# Nanobody mutants against a response regulator receiver protein

The target was a response regulator receiver protein from the Terrabacteria group.

Target sequence: MNRKILIVDDEEDVRAIAKLGLEMAAGWNVLTASSGQEALKVAATHKPDVILLDMMMPDMDGRATLQQLKANPATKKIPVILLTAKLQQSDRESFTDMDVAAIFAKPFRPLKLAEQINEVLVAL

Starting nanobody (the binder, numbered sequentially along its chain): QVQLVESGGGLVQPRGSLRLSCAASGFDIFFSGMSWYRQAPGKEREMVSTINSFRDLTNYSDSVKGRFTISRDNAKNTVYLHMNSLKPEDTAVYYCNARNWDEDPWGQGTQVTVSS

Folding the sequences together gives this model.
């Protein structure tokens, strides 16, 4: 299955390795955004099947980006998967009200990422 | 440090029920995708059910859909497989598996035998 994925992360190396991993493992069409604001524009224009959204970005963080994605009729139905390094039990409450399909850990394993995303999408 | 321990297997009559448990230590299952697999004698290991991280979105193989239910208890750091309407073809060793950020640990397995 040929999926269109938007990866949103302010770190160039993270975007590059995630893109490479998804292309190598699954041959998916990968779009990238380096900021929350760019992500809103790319998502509205290209309508990806799923958005991988980093939580910690300067200016417009992942929570703010998610809120605007879900407020816009053009993008609100696109599933969002959060990327986070916050994996402690005390971090659970920060996520409970978010309209996301899943939470993935950072760092991630690039060649396993497509499999993990597909497991989420088929369960929707 | 990361460990998964399955339990709850046993011998059961056809159309019976069992609940399997998978107790996790060394990581928080809230942040992990969790799965049950099984392997019958002479067969390849096959996926039975999955539950994703954060939200309890589930998937099932066609052979168990409608009969088995995966669930989890984040407070006990434990994943369950509720098995109903058991058939002799469900006889297998059942394994749980996690999608941790740095590895995919497996448990040792628990034997389920459905008498014919």
């Amino acid at each position: 299955m040929n999926r269109k994925i938007l990866i949103v992360d302010d770190e160039e190396d993270v975007r590059a390795i995630a893109k490479l991993g998804l292309e190598m493992a699954a041959g998916w069409n990968v779009l990238t955004a380096s900021s929350g604001q760019e992500a809103l524009k790319v998502a509205a224009t290209h309508k990806p099947d799923v958005i991988l959204l980093d939580m910690m970005m300067p200016d417009m963080d992942g929570r703010a980006t998610l809120q605007q994605l879900k407020a816009n009729p053009a993008t609100k139905k696109i599933p969002v998967i959060l990327l986070t390094a916050k994996l402690q039990q005390s971090d659970r409450e920060s996520f409970t009200d978010m309209d996301v399909a899943a939470i993935f850990a950072k760092p991630f394993r690039p060649l396993k990422l497509a499999e993990q995303i597909n497991e989420v999408l088929v369960a929707l | 440090q990361v460990q998964l321990v399955e339990s709850g297997g046993g011998l059961v009559q056809p159309r019976g029920s069992l609940r399997l448990s998978c107790a996790a230590s060394g990581f928080d299952i809230f942040f992990s995708g969790m799965s049950w697999y099984r392997q019958a004698p002479g067969k390849e290991r096959e996926m039975v059910s999955t539950i994703n991280s954060f939200r309890d979105l589930t998937n099932y193989s066609d052979s168990v859909k409608g009969r088995f239910t995966i669930s989890r208890d984040n407070a006990k750091n434990t994943v369950y497989l509720h098995m109903n309407s058991l058939k002799p073809e469900d006889t297998a060793v059942y394994y749980c598996n996690a999608r941790n950020w740095d590895e995919d640990p497996w448990g040792q397995g628990t034997q389920v035998t459905v008498s014919s």

All structures and binding effects were predicted by computation; none was measured.

## 1. R55Y + D102S

R55Y + D102S was predicted to weaken binding greatly. In the incumbent, still the starting design, CDR2 residue R55 lay against target A101, and CDR3 residue D102 grazed target R109. The mutant could not be placed reliably, leaving the cause unresolved.

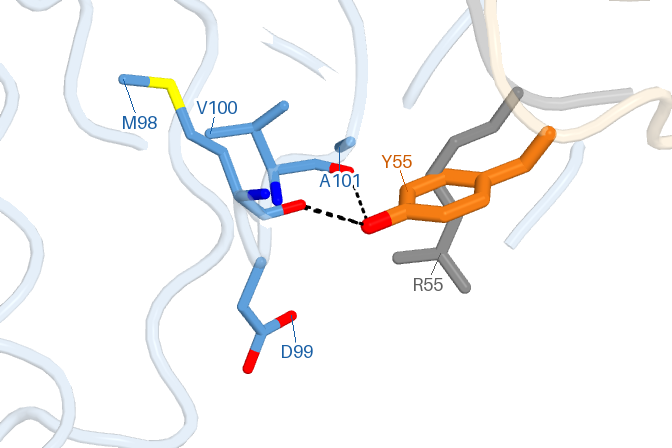
R55Y near target D99, V100 and A101, with the old side chain gray, the new one orange and the target blue. Dashes in these pictures mark polar contacts in a single prediction; only those that persist from model to model count as bonds in the text.

## 2. S53R + L57W

A large loss of binding was predicted for S53R + L57W. In CDR2, S53 had hydrogen-bonded to the backbone of target I103, and L57 had contacted target L124. No dependable complex emerged; either larger side chain may have crowded the interface.

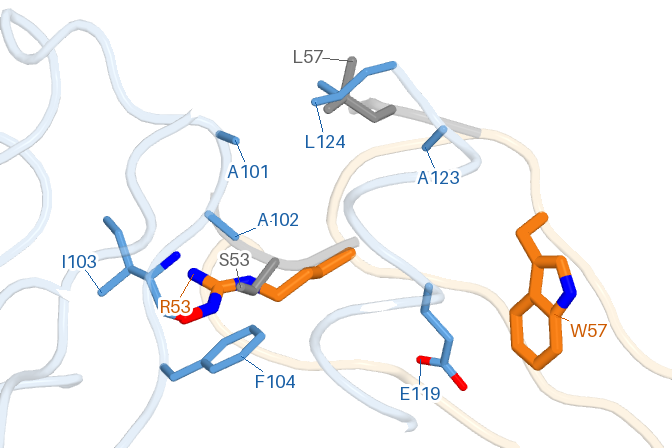
S53R + L57W near target I103, A123 and L124.

## 3. F30H + L57F

F30H + L57F was also predicted to weaken binding sharply. It put a smaller, polar ring where CDR1 residue F30 had rested on target R92, and a bulkier group where L57 had met target L124. The mutant's position was too uncertain to separate these effects.

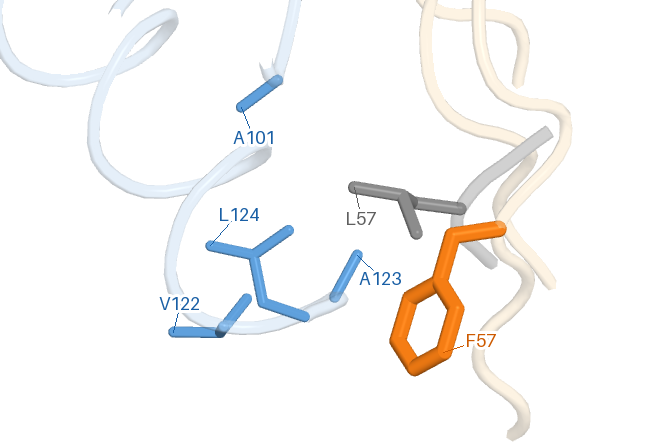
L57F near target A101, A123 and L124.

## 4. F30L + F54T

With F30L + F54T, predicted binding fell steeply. Binder F30 had contacted target R92, while F54 in CDR2 had covered target F95, V100, A102 and I103. Reduced nonpolar contact was a possible cause, but there was no trustworthy arrangement to examine.

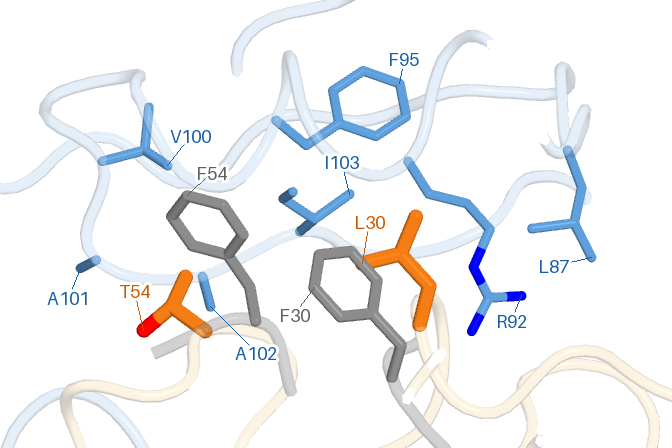
F30L + F54T near target R92, F95, V100 and I103.

## 5. F30N + S53G

F30N + S53G was predicted to bind much more weakly, and its placement was unreliable. It removed the ring beside target R92 and the serine side chain beside target I103. Glycine adds no bulk, so crowding was an unlikely explanation here.

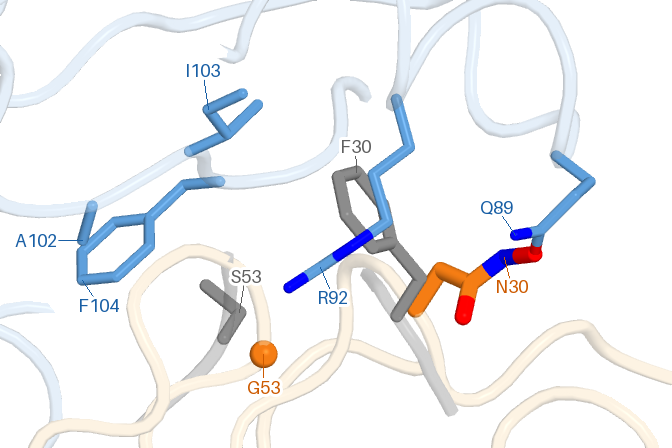
F30N + S53G near target R92, A102 and I103.

## 6. S53R + N100D

Much weaker binding was predicted for S53R + N100D. Binder S53 had bonded to the backbone of target I103, and CDR3 residue N100 had used its own backbone to bond to target R109. No credible complex was obtained. The recurrence of S53R cast suspicion on it without isolating it.

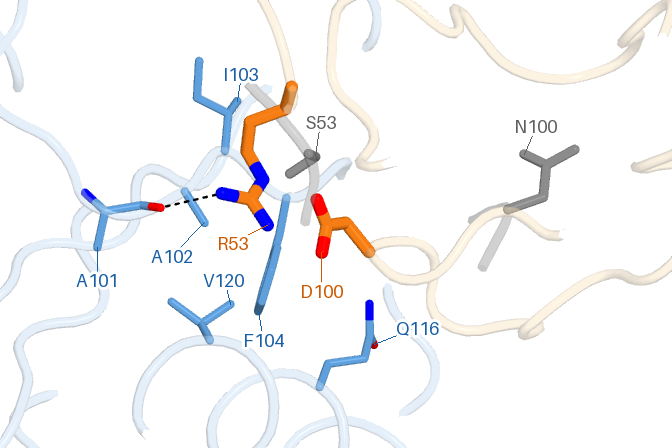
S53R + N100D near target I103, F104 and Q116.

## 7. N100L + D102S

N100L + D102S left predicted binding essentially unchanged and was not retained. L100 kept the backbone hydrogen bond to target R109, and S102 brushed that residue as D102 had. Binder W101 shifted from target L87 and A105 to P107. Tolerance of D102S here suggested that R55Y had been the more damaging mutation in mutant 1.

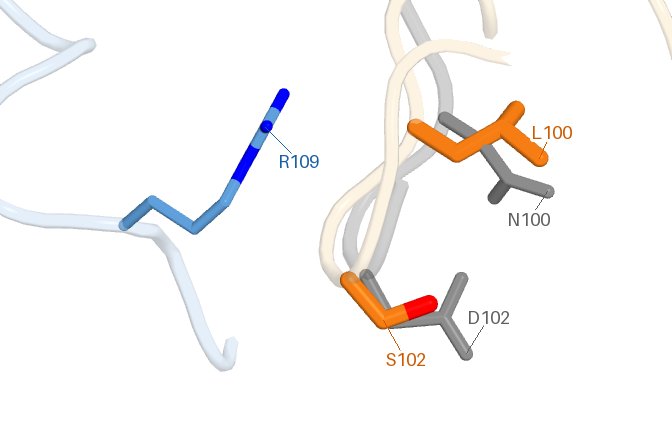
N100L + D102S near target R109.

## 8. F31S + N59L

F31S + N59L was predicted to weaken binding severely. In CDR1, F31 had lain against target L87, R92 and F95, whereas N59 in CDR2 hardly reached target V122. Loss of the aromatic ring was therefore the likelier cause, although the mutant could not be positioned with confidence.

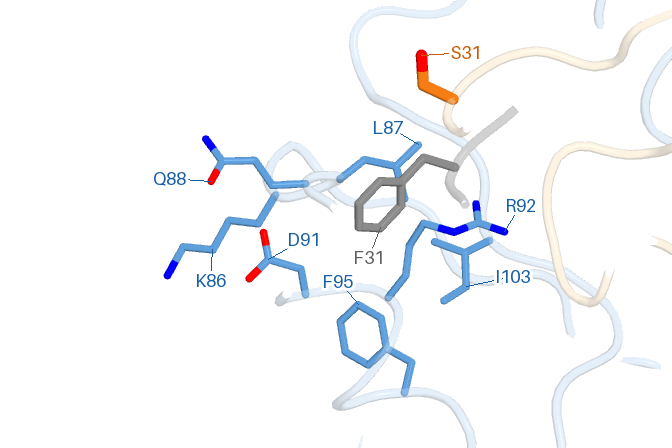
F31S near target L87, R92 and F95.

## 9. W101G + D102L

W101G + D102L was predicted to strengthen binding and became the incumbent. The tryptophan's contacts with target L87 and A105 were lost, but G101 formed a backbone hydrogen bond to target R109. L102 settled against target P107, where aspartate had only skimmed R109. Leucine plausibly suited the nonpolar proline ring, though neither mutation was tested alone.

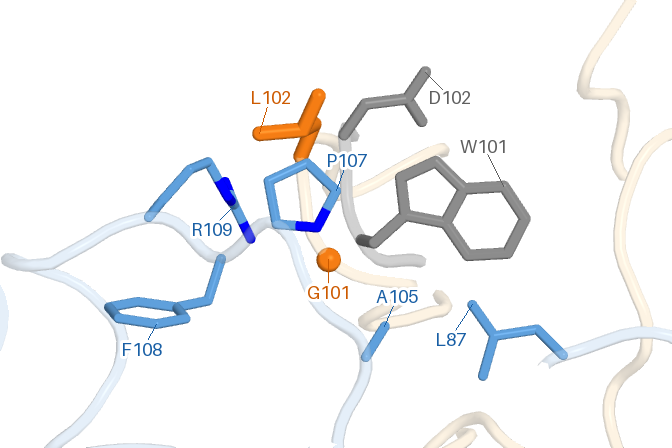
W101G + D102L near target L87, A105, P107 and R109.

## 10. N52L + N100Y

Predicted binding strengthened again with N52L + N100Y, which was carried forward. In CDR2, N52 had contacted target V120; L52 extended this to E119 and A123 along the same helix. Y100 reached target L87, whereas N100 had only grazed A105, and binder L102 gained target F108. Better coverage of nonpolar surface probably explained the pair's benefit.

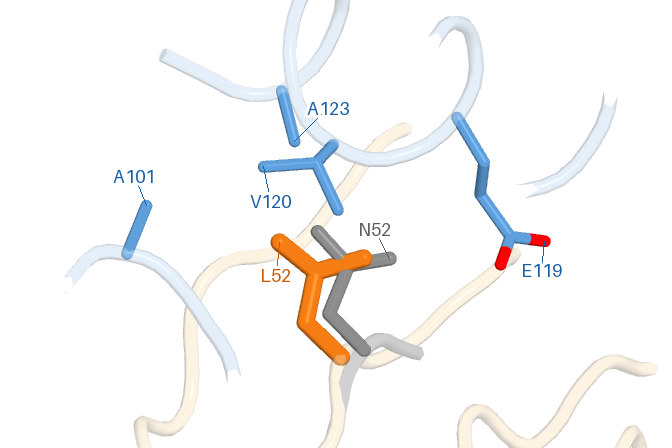
N52L near target E119, V120 and A123.

## 11. N59E + G101R

N59E + G101R made little difference to predicted binding, so the incumbent stood. E59 made firmer contact with target V122. R101 lay against target L87 but lacked the glycine's backbone bond to target R109, and binder F31 lost target I103. These gains and losses may have cancelled.

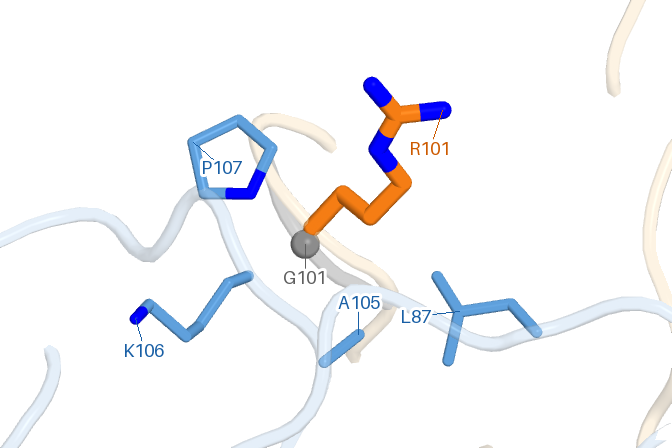
G101R near target L87, A105 and P107.

## 12. G33Y + L52R

G33Y + L52R was predicted to weaken binding substantially. In CDR1, Y33 reached target E119, where glycine had made no steady contact. R52 kept target V120 and gained F104 but lost E119 and A123. Binder T50 also lost target E119, and S53 lost its bond to target I103. Despite new polar contacts from binder R55, R99 and L102, the added bulk appeared to displace CDR2.

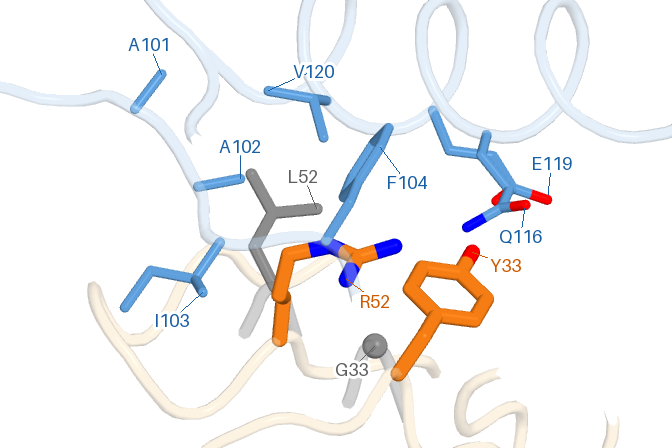
G33Y + L52R near target F104, E119 and V120.

## 13. R55M + G101F

Weaker binding was predicted for R55M + G101F. M55 stayed against target A101 but lost the arginine's hydrogen bond to the backbone of target V100. F101 kept the backbone bond to target R109 and added L87 and A105. Elsewhere, binder L57 replaced L52 against target A123, and F31 lost target I103. The missing arginine bond was one plausible cause.

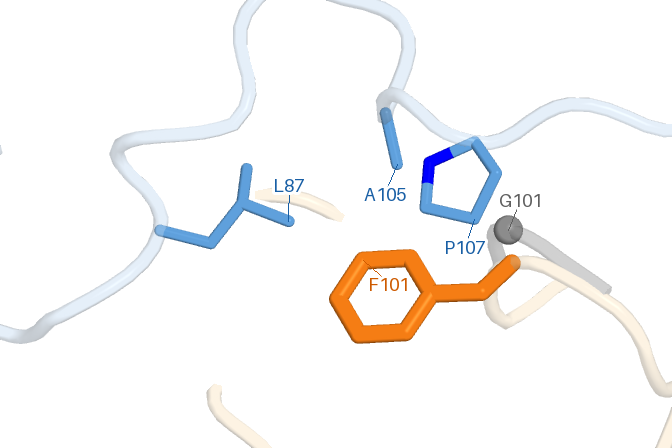
G101F near target L87, A105 and P107.

## 14. D28Q + F54M

D28Q + F54M was about neutral for predicted binding and was not kept. In CDR1, Q28 exchanged the aspartate's salt bridge with target R92 for contact with Q89. M54 retained target V100 and I103 but lost F95. Neither the salt bridge nor an aromatic ring at binder position 54 seemed essential.

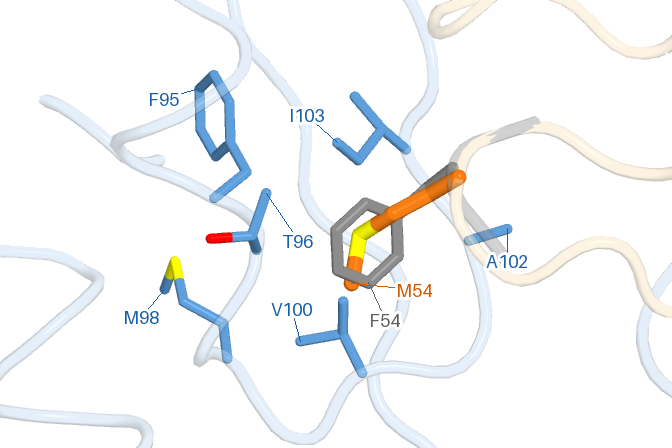
F54M near target F95, V100 and I103.

## 15. D28E + F30I

D28E + F30I was predicted to weaken binding. Although still acidic, E28 contacted target Q89 instead of pairing with R92. I30 remained against target R92, and binder F31 gained target Q88. Because mutant 14 had tolerated losing the same salt bridge, removal of the F30 ring was the more likely cause.

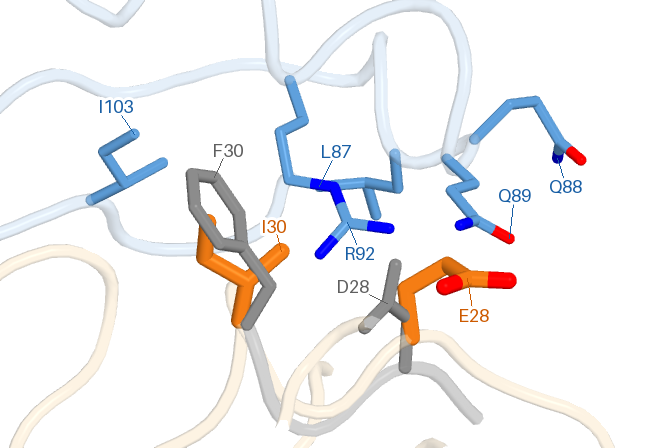
D28E + F30I near target Q88, Q89 and R92.

## 16. F54P + D104E

F54P + D104E was predicted to strengthen binding greatly and became the incumbent. P54 kept target V100 and I103, exchanging F95 for A102. In CDR3, E104 formed salt bridges with target R109 and K112, where D104 in the preceding incumbent had merely contacted R109. The link from binder S53 to target I103 became a hydrogen bond between backbones. Binder F30 took over target I103 from F31, and N59 took over target A123 from L52. Proline may have held CDR2 in a suitable shape while the longer glutamate reached the basic residues, but their contributions were not separated.

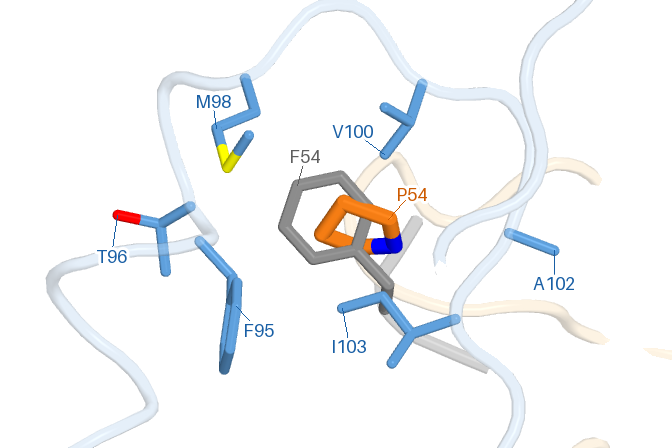
F54P near target F95, V100, A102 and I103.

## 17. T50N + S53F

A large drop in predicted binding followed T50N + S53F. In CDR2, N50 scarcely reached target E119, which threonine had contacted. F53 lay against target I103 without the backbone hydrogen bond. Binder R55 lost its salt bridge with target D99, and Y100 lost target A105. New contacts from binder F31, R55 and L57 apparently failed to compensate.

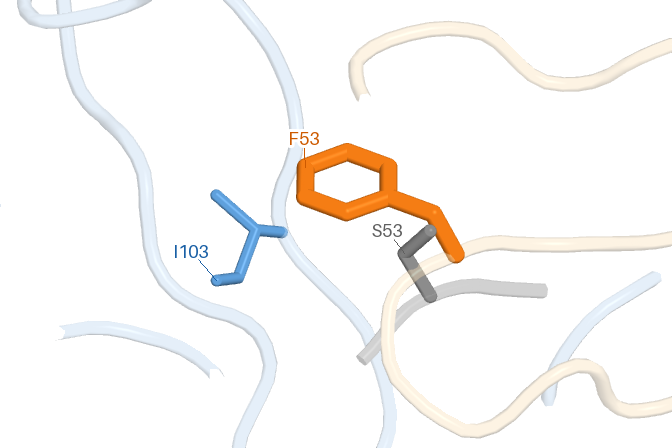
S53F near target I103.

## 18. T50E + T58W

T50E + T58W was predicted to bind far more weakly than the incumbent. E50 kept contact with target E119 but brought two negative charges together, and binder R99 replaced L52 against that residue. In CDR2, W58 only grazed target A123, as threonine had. Charge repulsion was the most plausible explanation.

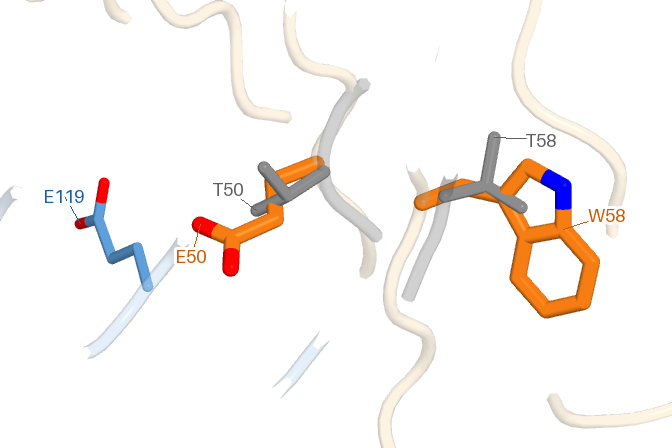
T50E + T58W near target E119.

## 19. F30D + S53I

F30D + S53I was predicted to weaken binding markedly. D30 gained a salt bridge with target R92 but lost the ring's contacts with F95 and I103. I53 lost the backbone bond to target I103 and made only marginal contact. Links from binder R55, L57 and framework N74 to target D99, A101 and R92, respectively, also disappeared. The new charge pair seemed a poor exchange.

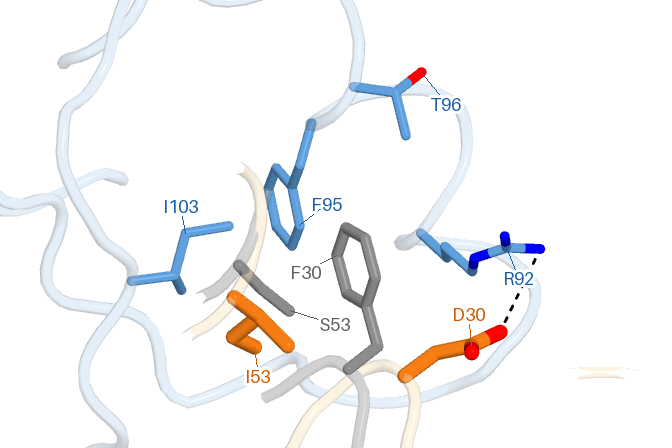
F30D + S53I near target R92, F95 and I103.

## The best design and what the predictions favored

Mutant 16 was the best design. It carried N52L + F54P + N100Y + W101G + D102L + D104E, had a confidently modelled interface, and was predicted to bind far more strongly than the starting nanobody.

Final sequence: QVQLVESGGGLVQPRGSLRLSCAASGFDIFFSGMSWYRQAPGKEREMVSTILSPRDLTNYSDSVKGRFTISRDNAKNTVYLHMNSLKPEDTAVYYCNARYGLEEPWGQGTQVTVSS

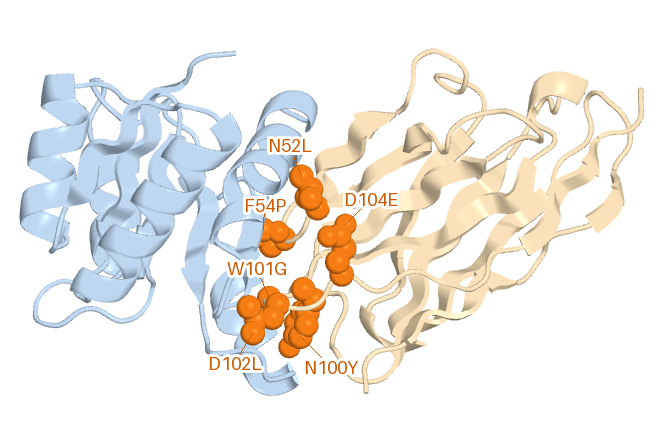
The final complex, with the target pale blue, the binder pale orange and side chains differing from the start as orange spheres.

Because mutations came in pairs, preferences at single positions remained inferences. The predictions favored aromatic rings at binder positions 30 and 31, covering target L87, R92, F95 and I103. In CDR2, they favored serine at 53, bonded through its backbone to target I103, beside a compact proline at 54 against target V100, A102 and I103. Leucines at binder positions 52 and 57 suited target V120 and L124, while arginine at 55 engaged target D99 and the V100 backbone.

In CDR3, the favored design placed tyrosine at 100 against target L87 and A105, glycine at 101, and leucine at 102 against target P107 and F108. Complementary charges paired binder E104 with target R109 and K112, and binder R99 with target E119. Binder positions 28, 59 and 101 appeared to allow some variation.

The predictions argued against replacing binder F30, F31, S53 or R55, since every mutant that did so had weaker computed binding. They also disfavored larger side chains at binder position 57, combined bulk at 33 and 52, and an acid at 50 facing target E119.